User: The target is the bacterial molybdopterin synthase sulfur carrier subunit: MWVKVKFFASLRELMNRADARVELPEGGSVEDVWLAASDGREKPANVLAAVNMEYVDFSAPVRDGDEVAFFPPVTGG

The starting binder is a nanobody: QVQLVESGGGLVQPGGSLRLSCAASGFTSPIFIMGWYRQAPGKQRELVARFNMYGSTGYADSVKGRFTISGDNAKNTVYLQMNSLKPEDTAVYYCNALAAADDDEDLSENYWGQGTQVTVSS

Folding the sequences together gives this model.
Amino acid sequence: MWVKVKFFASLRELMNRADARVELPEGGSVEDVWLAASDGREKPANVLAAVNMEYVDFSAPVRDGDEVAFFPPVTGG
Amino acid sequence: QVQLVESGGGLVQPGGSLRLSCAASGFTSPIFIMGWYRQAPGKQRELVARFNMYGSTGYADSVKGRFTISGDNAKNTVYLQMNSLKPEDTAVYYCNALAAADDDEDLSENYWGQGTQVTVSS
Repeated sequence: MWVKVKFFASLRELMNRADARVELPEGGSVEDVWLAASDGREKPANVLAAVNMEYVDFSAPVRDGDEVAFFPPVTGG
Repeated sequence: QVQLVESGGGLVQPGGSLRLSCAASGFTSPIFIMGWYRQAPGKQRELVARFNMYGSTGYADSVKGRFTISGDNAKNTVYLQMNSLKPEDTAVYYCNALAAADDDEDLSENYWGQGTQVTVSS
């Protein structure tokens, strides 16, 4: 499946991009999308995620064609 | 020569158990996720269980409580313990690895094993 990824605010600088497309096998989670889109960076603390503009846990399922957005914590480090 | 090699499949009676193993070799990039998928005749391939480099696991609802995925990213090996098997679990089980890629379009690459047959029948 293909998933669109968007990084906001300071995450855009950290990832050196605002957007990505990630191919995952079916049944992946938001956390799996993060791993693929971040090139295996450390598990984020307090990073927020949304699927199709709805805030979700990193454990939430992702489907083909979903858009996953990542946001830094309000009081980032 | 990236390879994923499954083993442990076979014929088992309902209520029985099997343990699948998948050994990854030849990877030069980090493996982010390893997992098991299955495809029954006439159906689409579906997730069974996955294990990521953070140690998080995920299961399909149909196997939760019966199947356990385990592994060690340092050993590039993942296991699937399958208990209380049902005829509905009959499928080809595929190992999957998602690893880092160098492609500007793709940040990751999927690798698949050849599959191992699991048949649950009396």

Where do they meet?

Reply: The site spans the target's D19–L24 strand, its E31–S38 helix, W2, and loops carrying R17, P25 and D39. All structures and outcomes here are computed predictions that no measurement has verified. Numbering is sequential along each chain, without an antibody scheme. Mutations are always in the binder, and each round is compared with the working design, the best so far.

User: The first round combines M53Y and Y54E in CDR2 with D106F in CDR3. M53 touches target L35, and D106 grazes W2 and R21. Y54 lies against E31, W34, L35 and K43, hydrogen-bonding to W34 and the R41 and K43 backbone. Should this bind worse?

Reply: Yes, predicted binding is far worse, with no reliable placement. Exchanging a well-connected ring for a negative charge near target E31 is a plausible cause, though the mutations aren't separated.

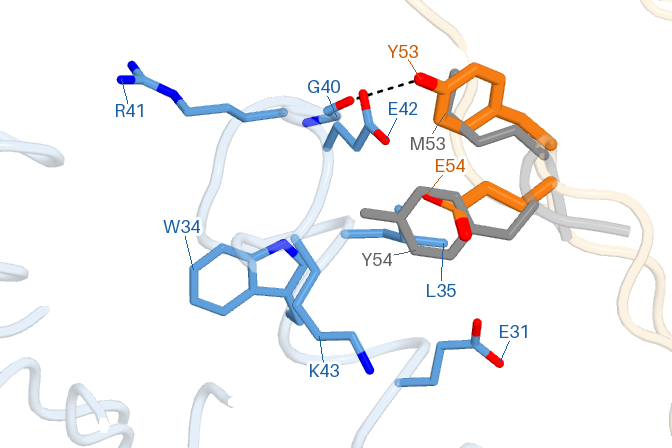
Y54E and M53Y near target E31, W34, L35 and K43, with old side chains gray, new ones orange and target residues blue. These views use one predicted model apiece and draw its polar contacts as dashes; the text counts only contacts that most of the models share.

User: CDR2's N52 hydrogen-bonds to target E31 and D32 and touches L35. Would you keep N52R or drop it?

Reply: Drop it; predicted binding suffers, and the pose becomes uncertain. Arginine complements those acids in charge, but is probably too long for the space asparagine fills.

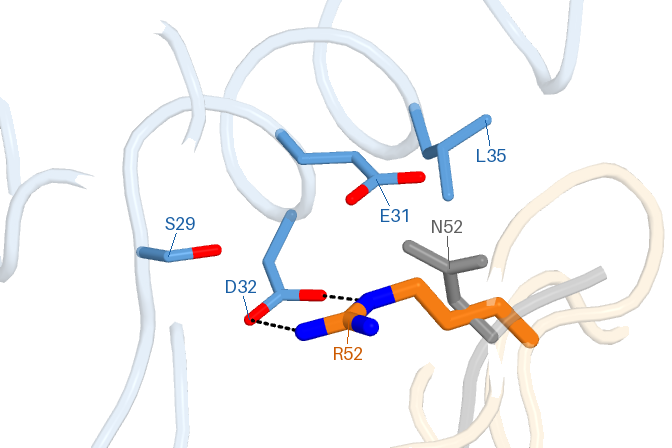
N52R beside target E31, D32 and L35.

User: Suppose Y54D and D106F are the only differences, replacing the ring on the target helix and the aspartate grazing W2 and R21. Does binding stay the same?

Reply: No, it is predicted to fall sharply, with no dependable pose. An acid at 54 is again suspect, but D106F is present both times too.

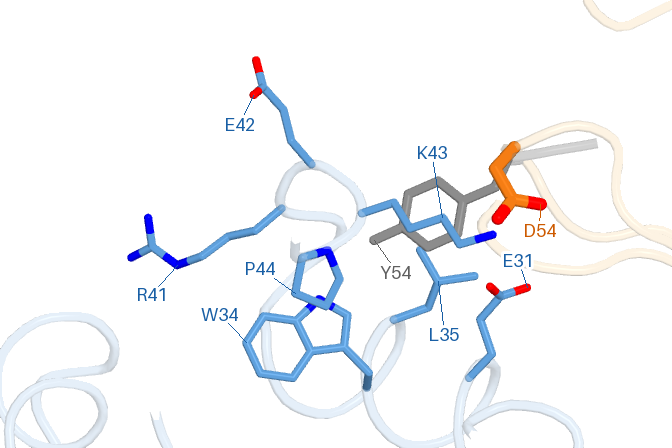
Y54D near target E31, W34 and L35, with the variant laid onto the earlier pose.

User: CDR1's F32 rests on target L35, A36, D39 and G40. In CDR3, D104 brushes R17, and D106 brushes W2 and R21. How do F32Y, D104I and D106Y affect the favourability of binding?

Reply: It goes up in the prediction, and this becomes the working design. Y32 keeps most of the packing and hydrogen-bonds to target D39. I104's backbone bonds to R17, and Y106 lies against W2 and R21. Binder E105 and L107 gain backbone bonds with target R21, while L47 loses target G27. CDR3 seems to settle along the strand, though no single mutation can be credited.

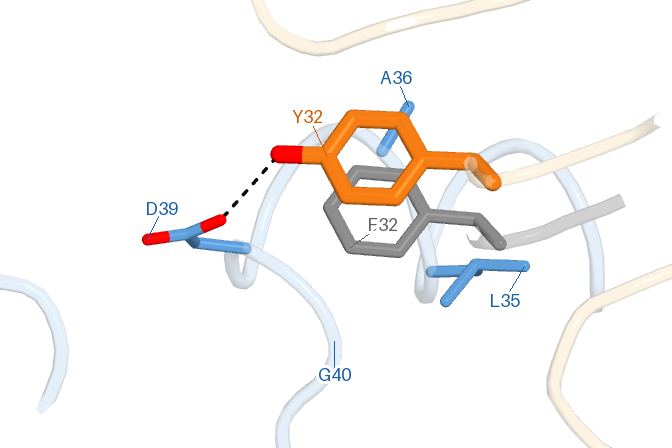
F32Y beside target L35, A36, D39 and G40.

User: Y32 now holds the target helix and D39. In CDR3, L98 touches target L24 and P25, and E109 skims E23. Should Y32M, L98D and E109Q bind worse?

Reply: Yes, far worse by prediction, and no clear pose emerges. Losing the ring and its hydroxyl could be responsible, as could putting a charge against nonpolar L24 and P25.

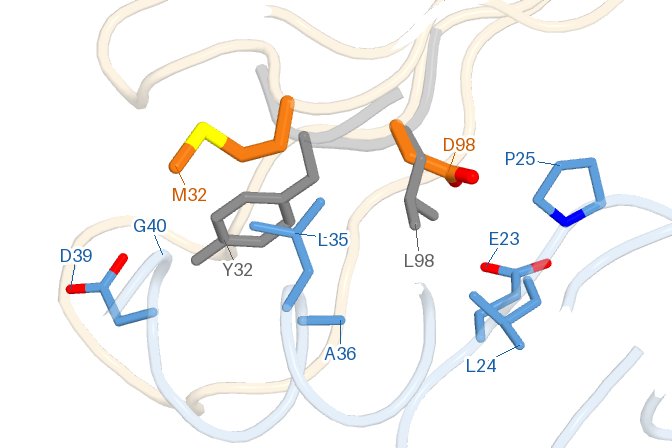
Y32M and L98D near target L24, P25, L35 and D39, with the variant laid onto the earlier pose.

User: CDR1's I33 sits against target D32. Keep I33T or drop it?

Reply: Either way; predicted binding hardly shifts, so the working design retains isoleucine. Threonine makes the same contact, suggesting that a smaller branched side chain suffices there.

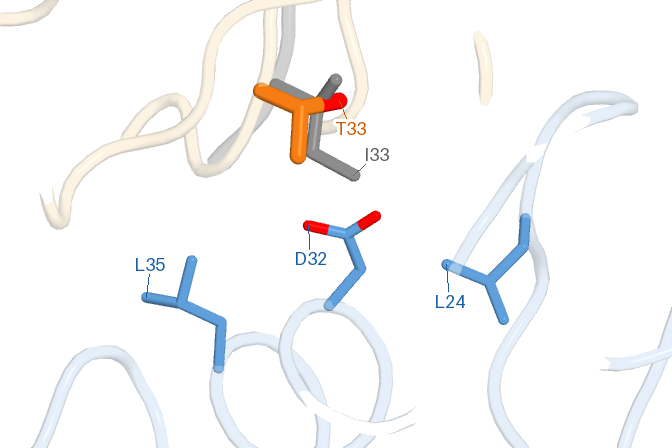
I33T near target L24, D32 and L35.

User: Besides I33 touching target D32, CDR3's E105 meets target R21 through packing, a salt bridge and a backbone bond. With I33M and E105Y, is binding unchanged?

Reply: No, it is predicted to increase, and both carry forward. M33 reaches target P25 as well as D32. Y105 spreads over D19, A20 and R21, keeping the backbone bond and replacing the salt bridge with a hydrogen bond. Binder R50 and W112 also regain contacts with target G27 and P25. Broader packing may outweigh the lost charge pair.

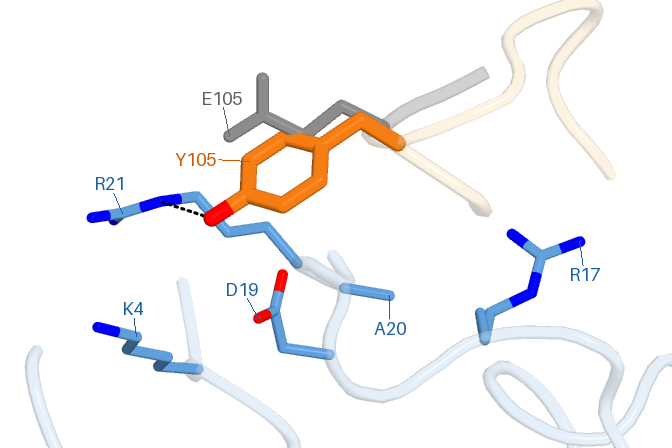
E105Y near target D19, A20 and R21.

User: In CDR3, N96 touches target P25, and Y105 covers D19–R21. N110 touches E23 and P25 and hydrogen-bonds to E23 and the L24 backbone. What do N96F, Y105E and N110F do to the favourability of binding?

Reply: It goes down in the model. F96 still meets P25, and E105 restores the salt bridge but leaves D19 and A20. F110 covers E23–P25 without hydrogen bonds. Binder Y37 also loses its bond to target E26, while minor packing shifts both ways. The added rings probably cannot make up for the lost bonds and strand coverage.

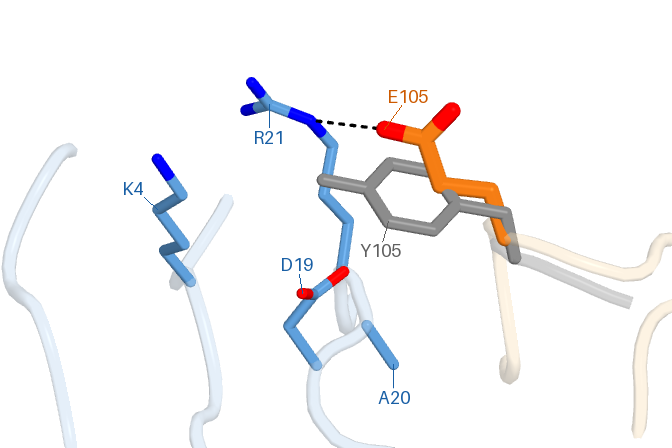
Y105E near target D19, A20 and R21.

User: Along with N96 on target P25 and Y105 on the strand, CDR3's S108 hydrogen-bonds to the target's E23 backbone. Should N96D, Y105F and S108T bind worse?

Reply: Yes, the predicted loss is large, and the binder adopts a different pose. D96 has no steady partner, F105 meets target A9 and S10, and T108 meets P72, P73 and T75. These contacts don't reveal which mutation disfavors the original arrangement.

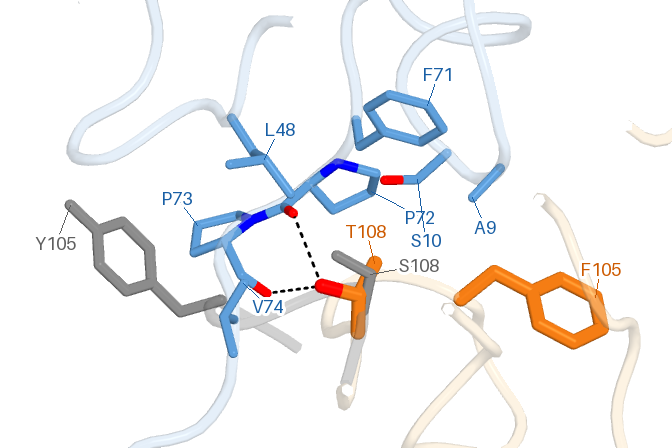
S108T and Y105F near target A9, S10, P72 and P73, with the earlier binder laid onto the variant's pose.

User: CDR3's L107 nestles against target R17, A20 and A37 and shares a backbone bond with R21. Y32 bonds to target D39, and N110 to E23 and L24. Would you keep Y32F, L107Y and N110Y?

Reply: Drop them; predicted binding suffers badly, with no trustworthy pose. The starting design accommodates F32, so I suspect crowding at 107 or lost hydrogen bonds at 110.

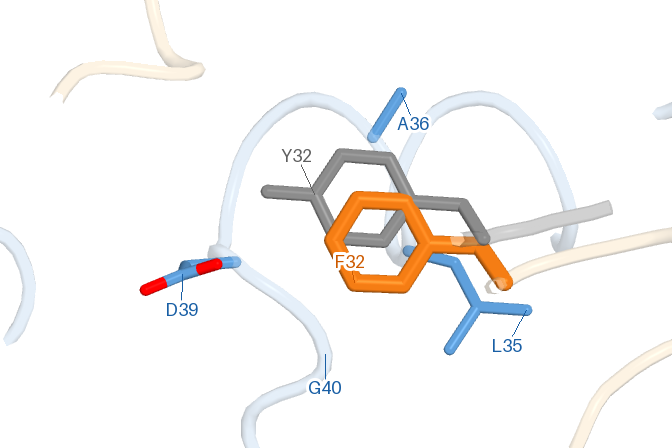
Y32F beside target L35, A36, D39 and G40.

User: If N52T alone replaces the asparagine bonded to target E31 and D32, does binding stay the same?

Reply: No, the model shows a steep decrease and cannot place the binder firmly. Threonine is polar, but shorter and branched, so it likely cannot reach both acids as the amide does.

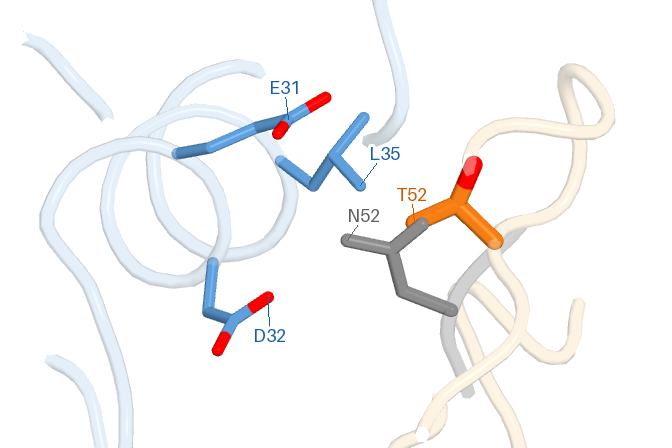
N52T beside target E31, D32 and L35.

User: Y54 lies across target E31, W34, L35 and R41–K43, bonding to W34 and R41, while S108 bonds to the target's E23 backbone. How do Y54Q and S108Q affect the favourability of binding?

Reply: It drops greatly in the prediction, leaving the pose unresolved. Glutamine is neutral, so the ring itself may matter at 54, although extra length at 108 could also explain it.

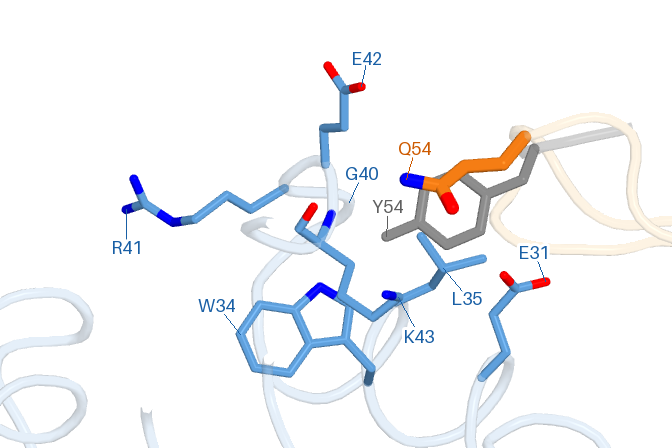
Y54Q near target E31, W34, L35 and R41.

User: CDR2's S56 hydrogen-bonds to target E31. Should S56D bind worse?

Reply: Yes, much worse as modelled, with no convincing placement. Aspartate removes a hydrogen-bond donor and probably repels the glutamate.

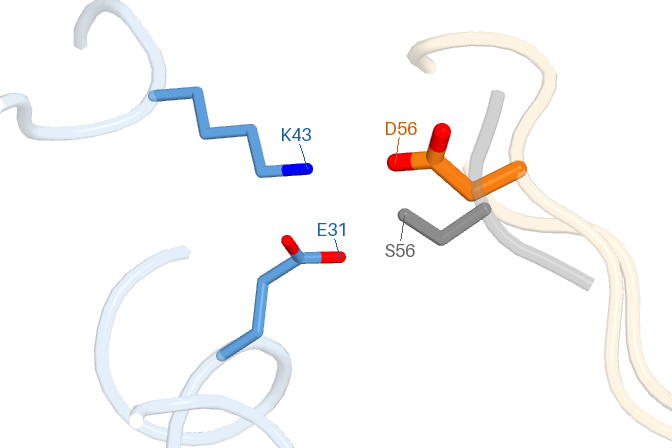
S56D near target E31 and K43, with the variant laid onto the earlier pose.

User: CDR1's P30 only grazes target D39. Keep P30R or drop it?

Reply: Keep it; predicted binding improves, and it joins the working design. R30 forms a salt bridge with D39 and hydrogen-bonds to its backbone. A long, positive side chain apparently reaches an acid that proline could scarcely use.

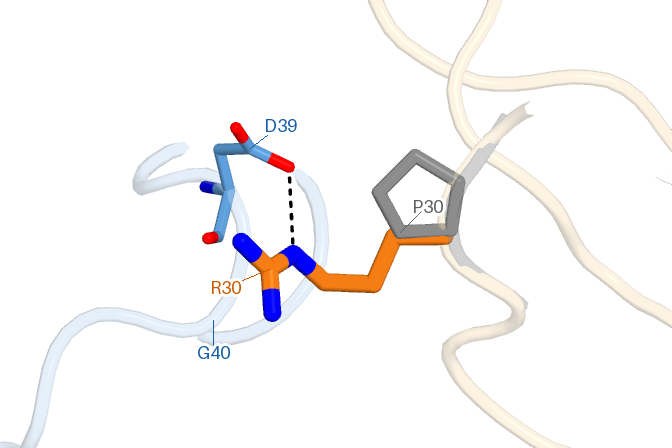
P30R beside target D39 and G40.

User: N52 bridges target E31 and D32, and Y105 covers D19–R21. With only N52Y and Y105I, does binding remain the same?

Reply: No, it is expected to decrease greatly, and no pose is well supported. Tyrosine may crowd the helix, and isoleucine may cover less of the strand; this round cannot tell them apart.

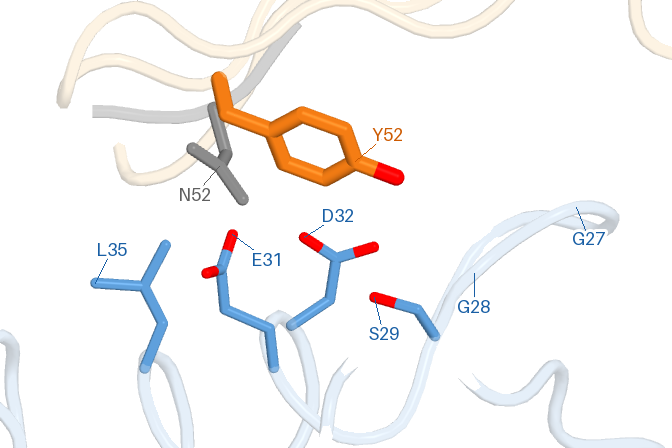
N52Y near target E31, D32 and L35, with the variant laid onto the earlier pose.

User: How does Y105R alone, replacing the ring over target D19, A20 and R21, affect the favourability of binding?

Reply: The prediction has it going down. R105 makes only glancing contact with target R21, the backbone bond there is gone, and binder I104 loses its bond to R17. Repulsion between arginines and lost ring packing probably loosen this stretch.

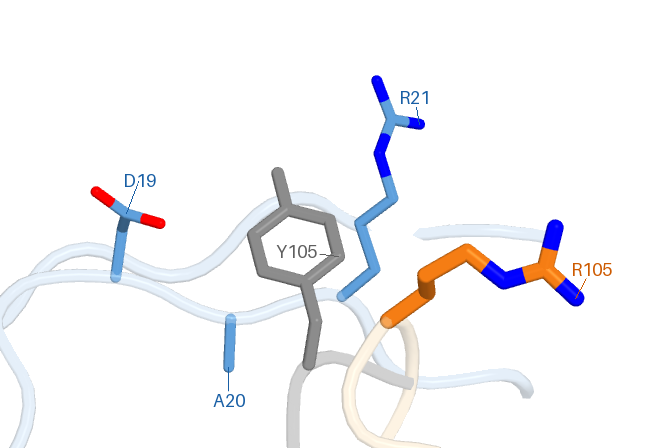
Y105R near target D19, A20 and R21.

User: Binder Y32 rests on target L35 and A36 and bonds to D39. Should Y32D bind worse?

Reply: Yes, predicted binding is far weaker, without a settled pose. Aspartate likely uncovers the nonpolar patch while bringing a like charge toward D39.

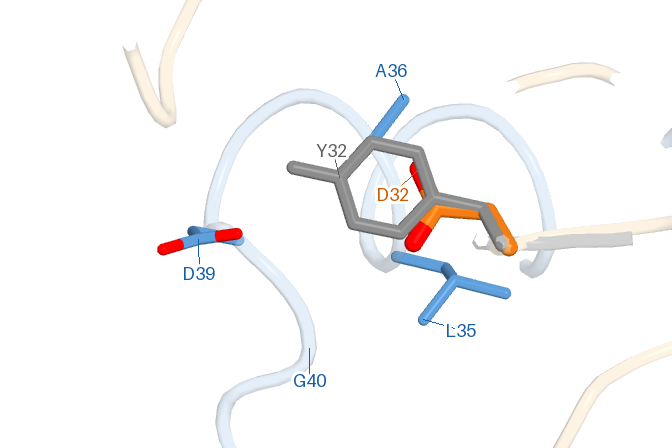
Y32D near target L35, A36 and D39, with the variant laid onto the earlier pose.

User: Would you keep N52Y by itself, in place of the asparagine touching target E31, D32 and L35?

Reply: Drop it; modelled binding suffers severely, and the placement is unreliable. So N52Y does harm even without Y105I. Together with arginine and threonine, this suggests the position depends on asparagine's particular size and bonding geometry.

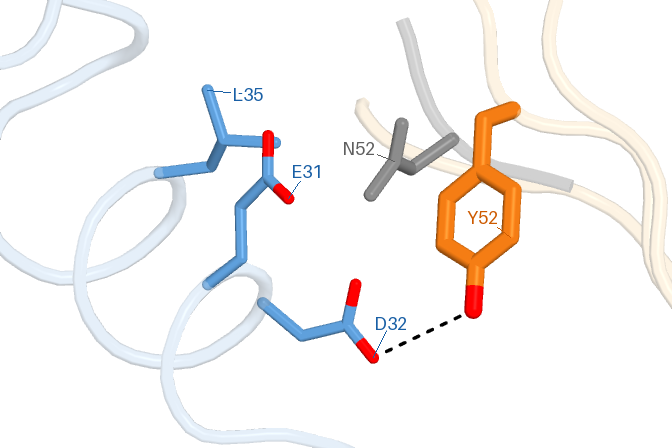
N52Y beside target E31, D32 and L35.

User: N96 touches target P25, L107 fits among R17, A20 and A37, and S108 bonds to the E23 backbone. With N96P, L107F and S108L, is binding unchanged?

Reply: No, a large decrease is predicted, with no credible pose. Proline could distort the base of CDR3, phenylalanine could crowd its niche, and leucine lacks serine's hydroxyl; any of these might contribute.

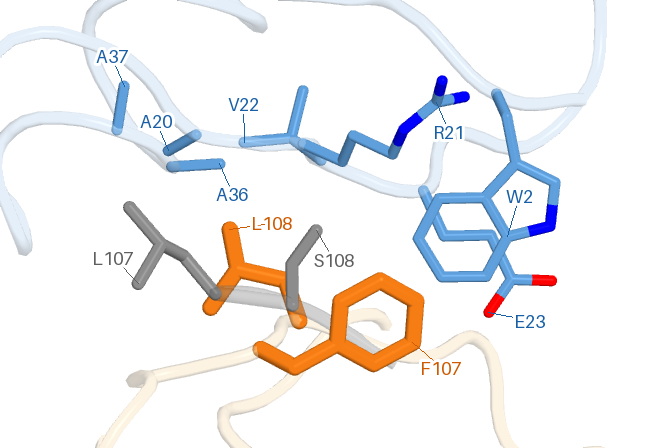
L107F and S108L near target A20, R21, E23 and A37, with the variant laid onto the earlier pose.

User: Which design is best overall?

Reply: The one carrying P30R, F32Y, I33M, D104I, E105Y and D106Y. It is predicted to bind far better than the start, with a confidently modelled interface.

Its sequence is: QVQLVESGGGLVQPGGSLRLSCAASGFTSRIYMMGWYRQAPGKQRELVARFNMYGSTGYADSVKGRFTISGDNAKNTVYLQMNSLKPEDTAVYYCNALAAADDIYYLSENYWGQGTQVTVSS

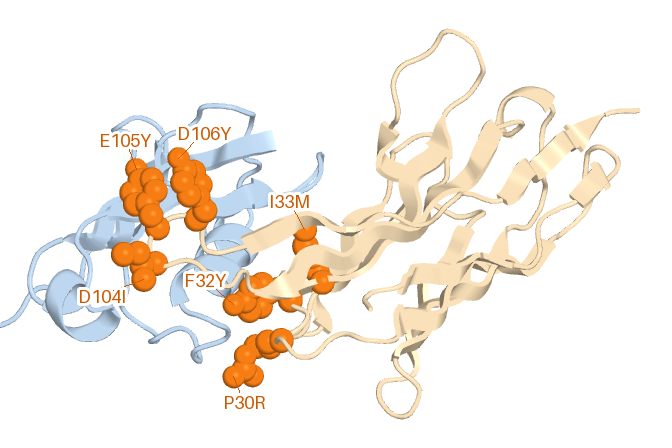
The whole final complex, with the target pale blue, the binder pale orange and side chains that differ from the start as orange spheres.

User: What does this target want from a binder?

Reply: Around the target's acidic helix, the predictions favor well-fitted hydrogen-bond donors and positive charge: binder N52 and S56 at E31, N52 and R50 at D32, and R30 at D39. Tyrosines at binder 32 and 54 flank target L35, combining packing with hydrogen bonds, though 54 never changes alone.

Along the strand, they favor CDR3 backbone bonds to target R21, supported by binder Y105, Y106 and a compact L107, with small polar S108 and N110 bonding to target E23. Binder M33, Y37, L98 and W112 surround target P25, and position 33 tolerates some variety.

They disfavor acids at binder 32 and 56, arginine at 105, and every replacement tried for N52. Less certainly, since those mutations come in groups, avoid losing the ring at 54, putting charge at 98, or adding bulk at 107, 108 and 110.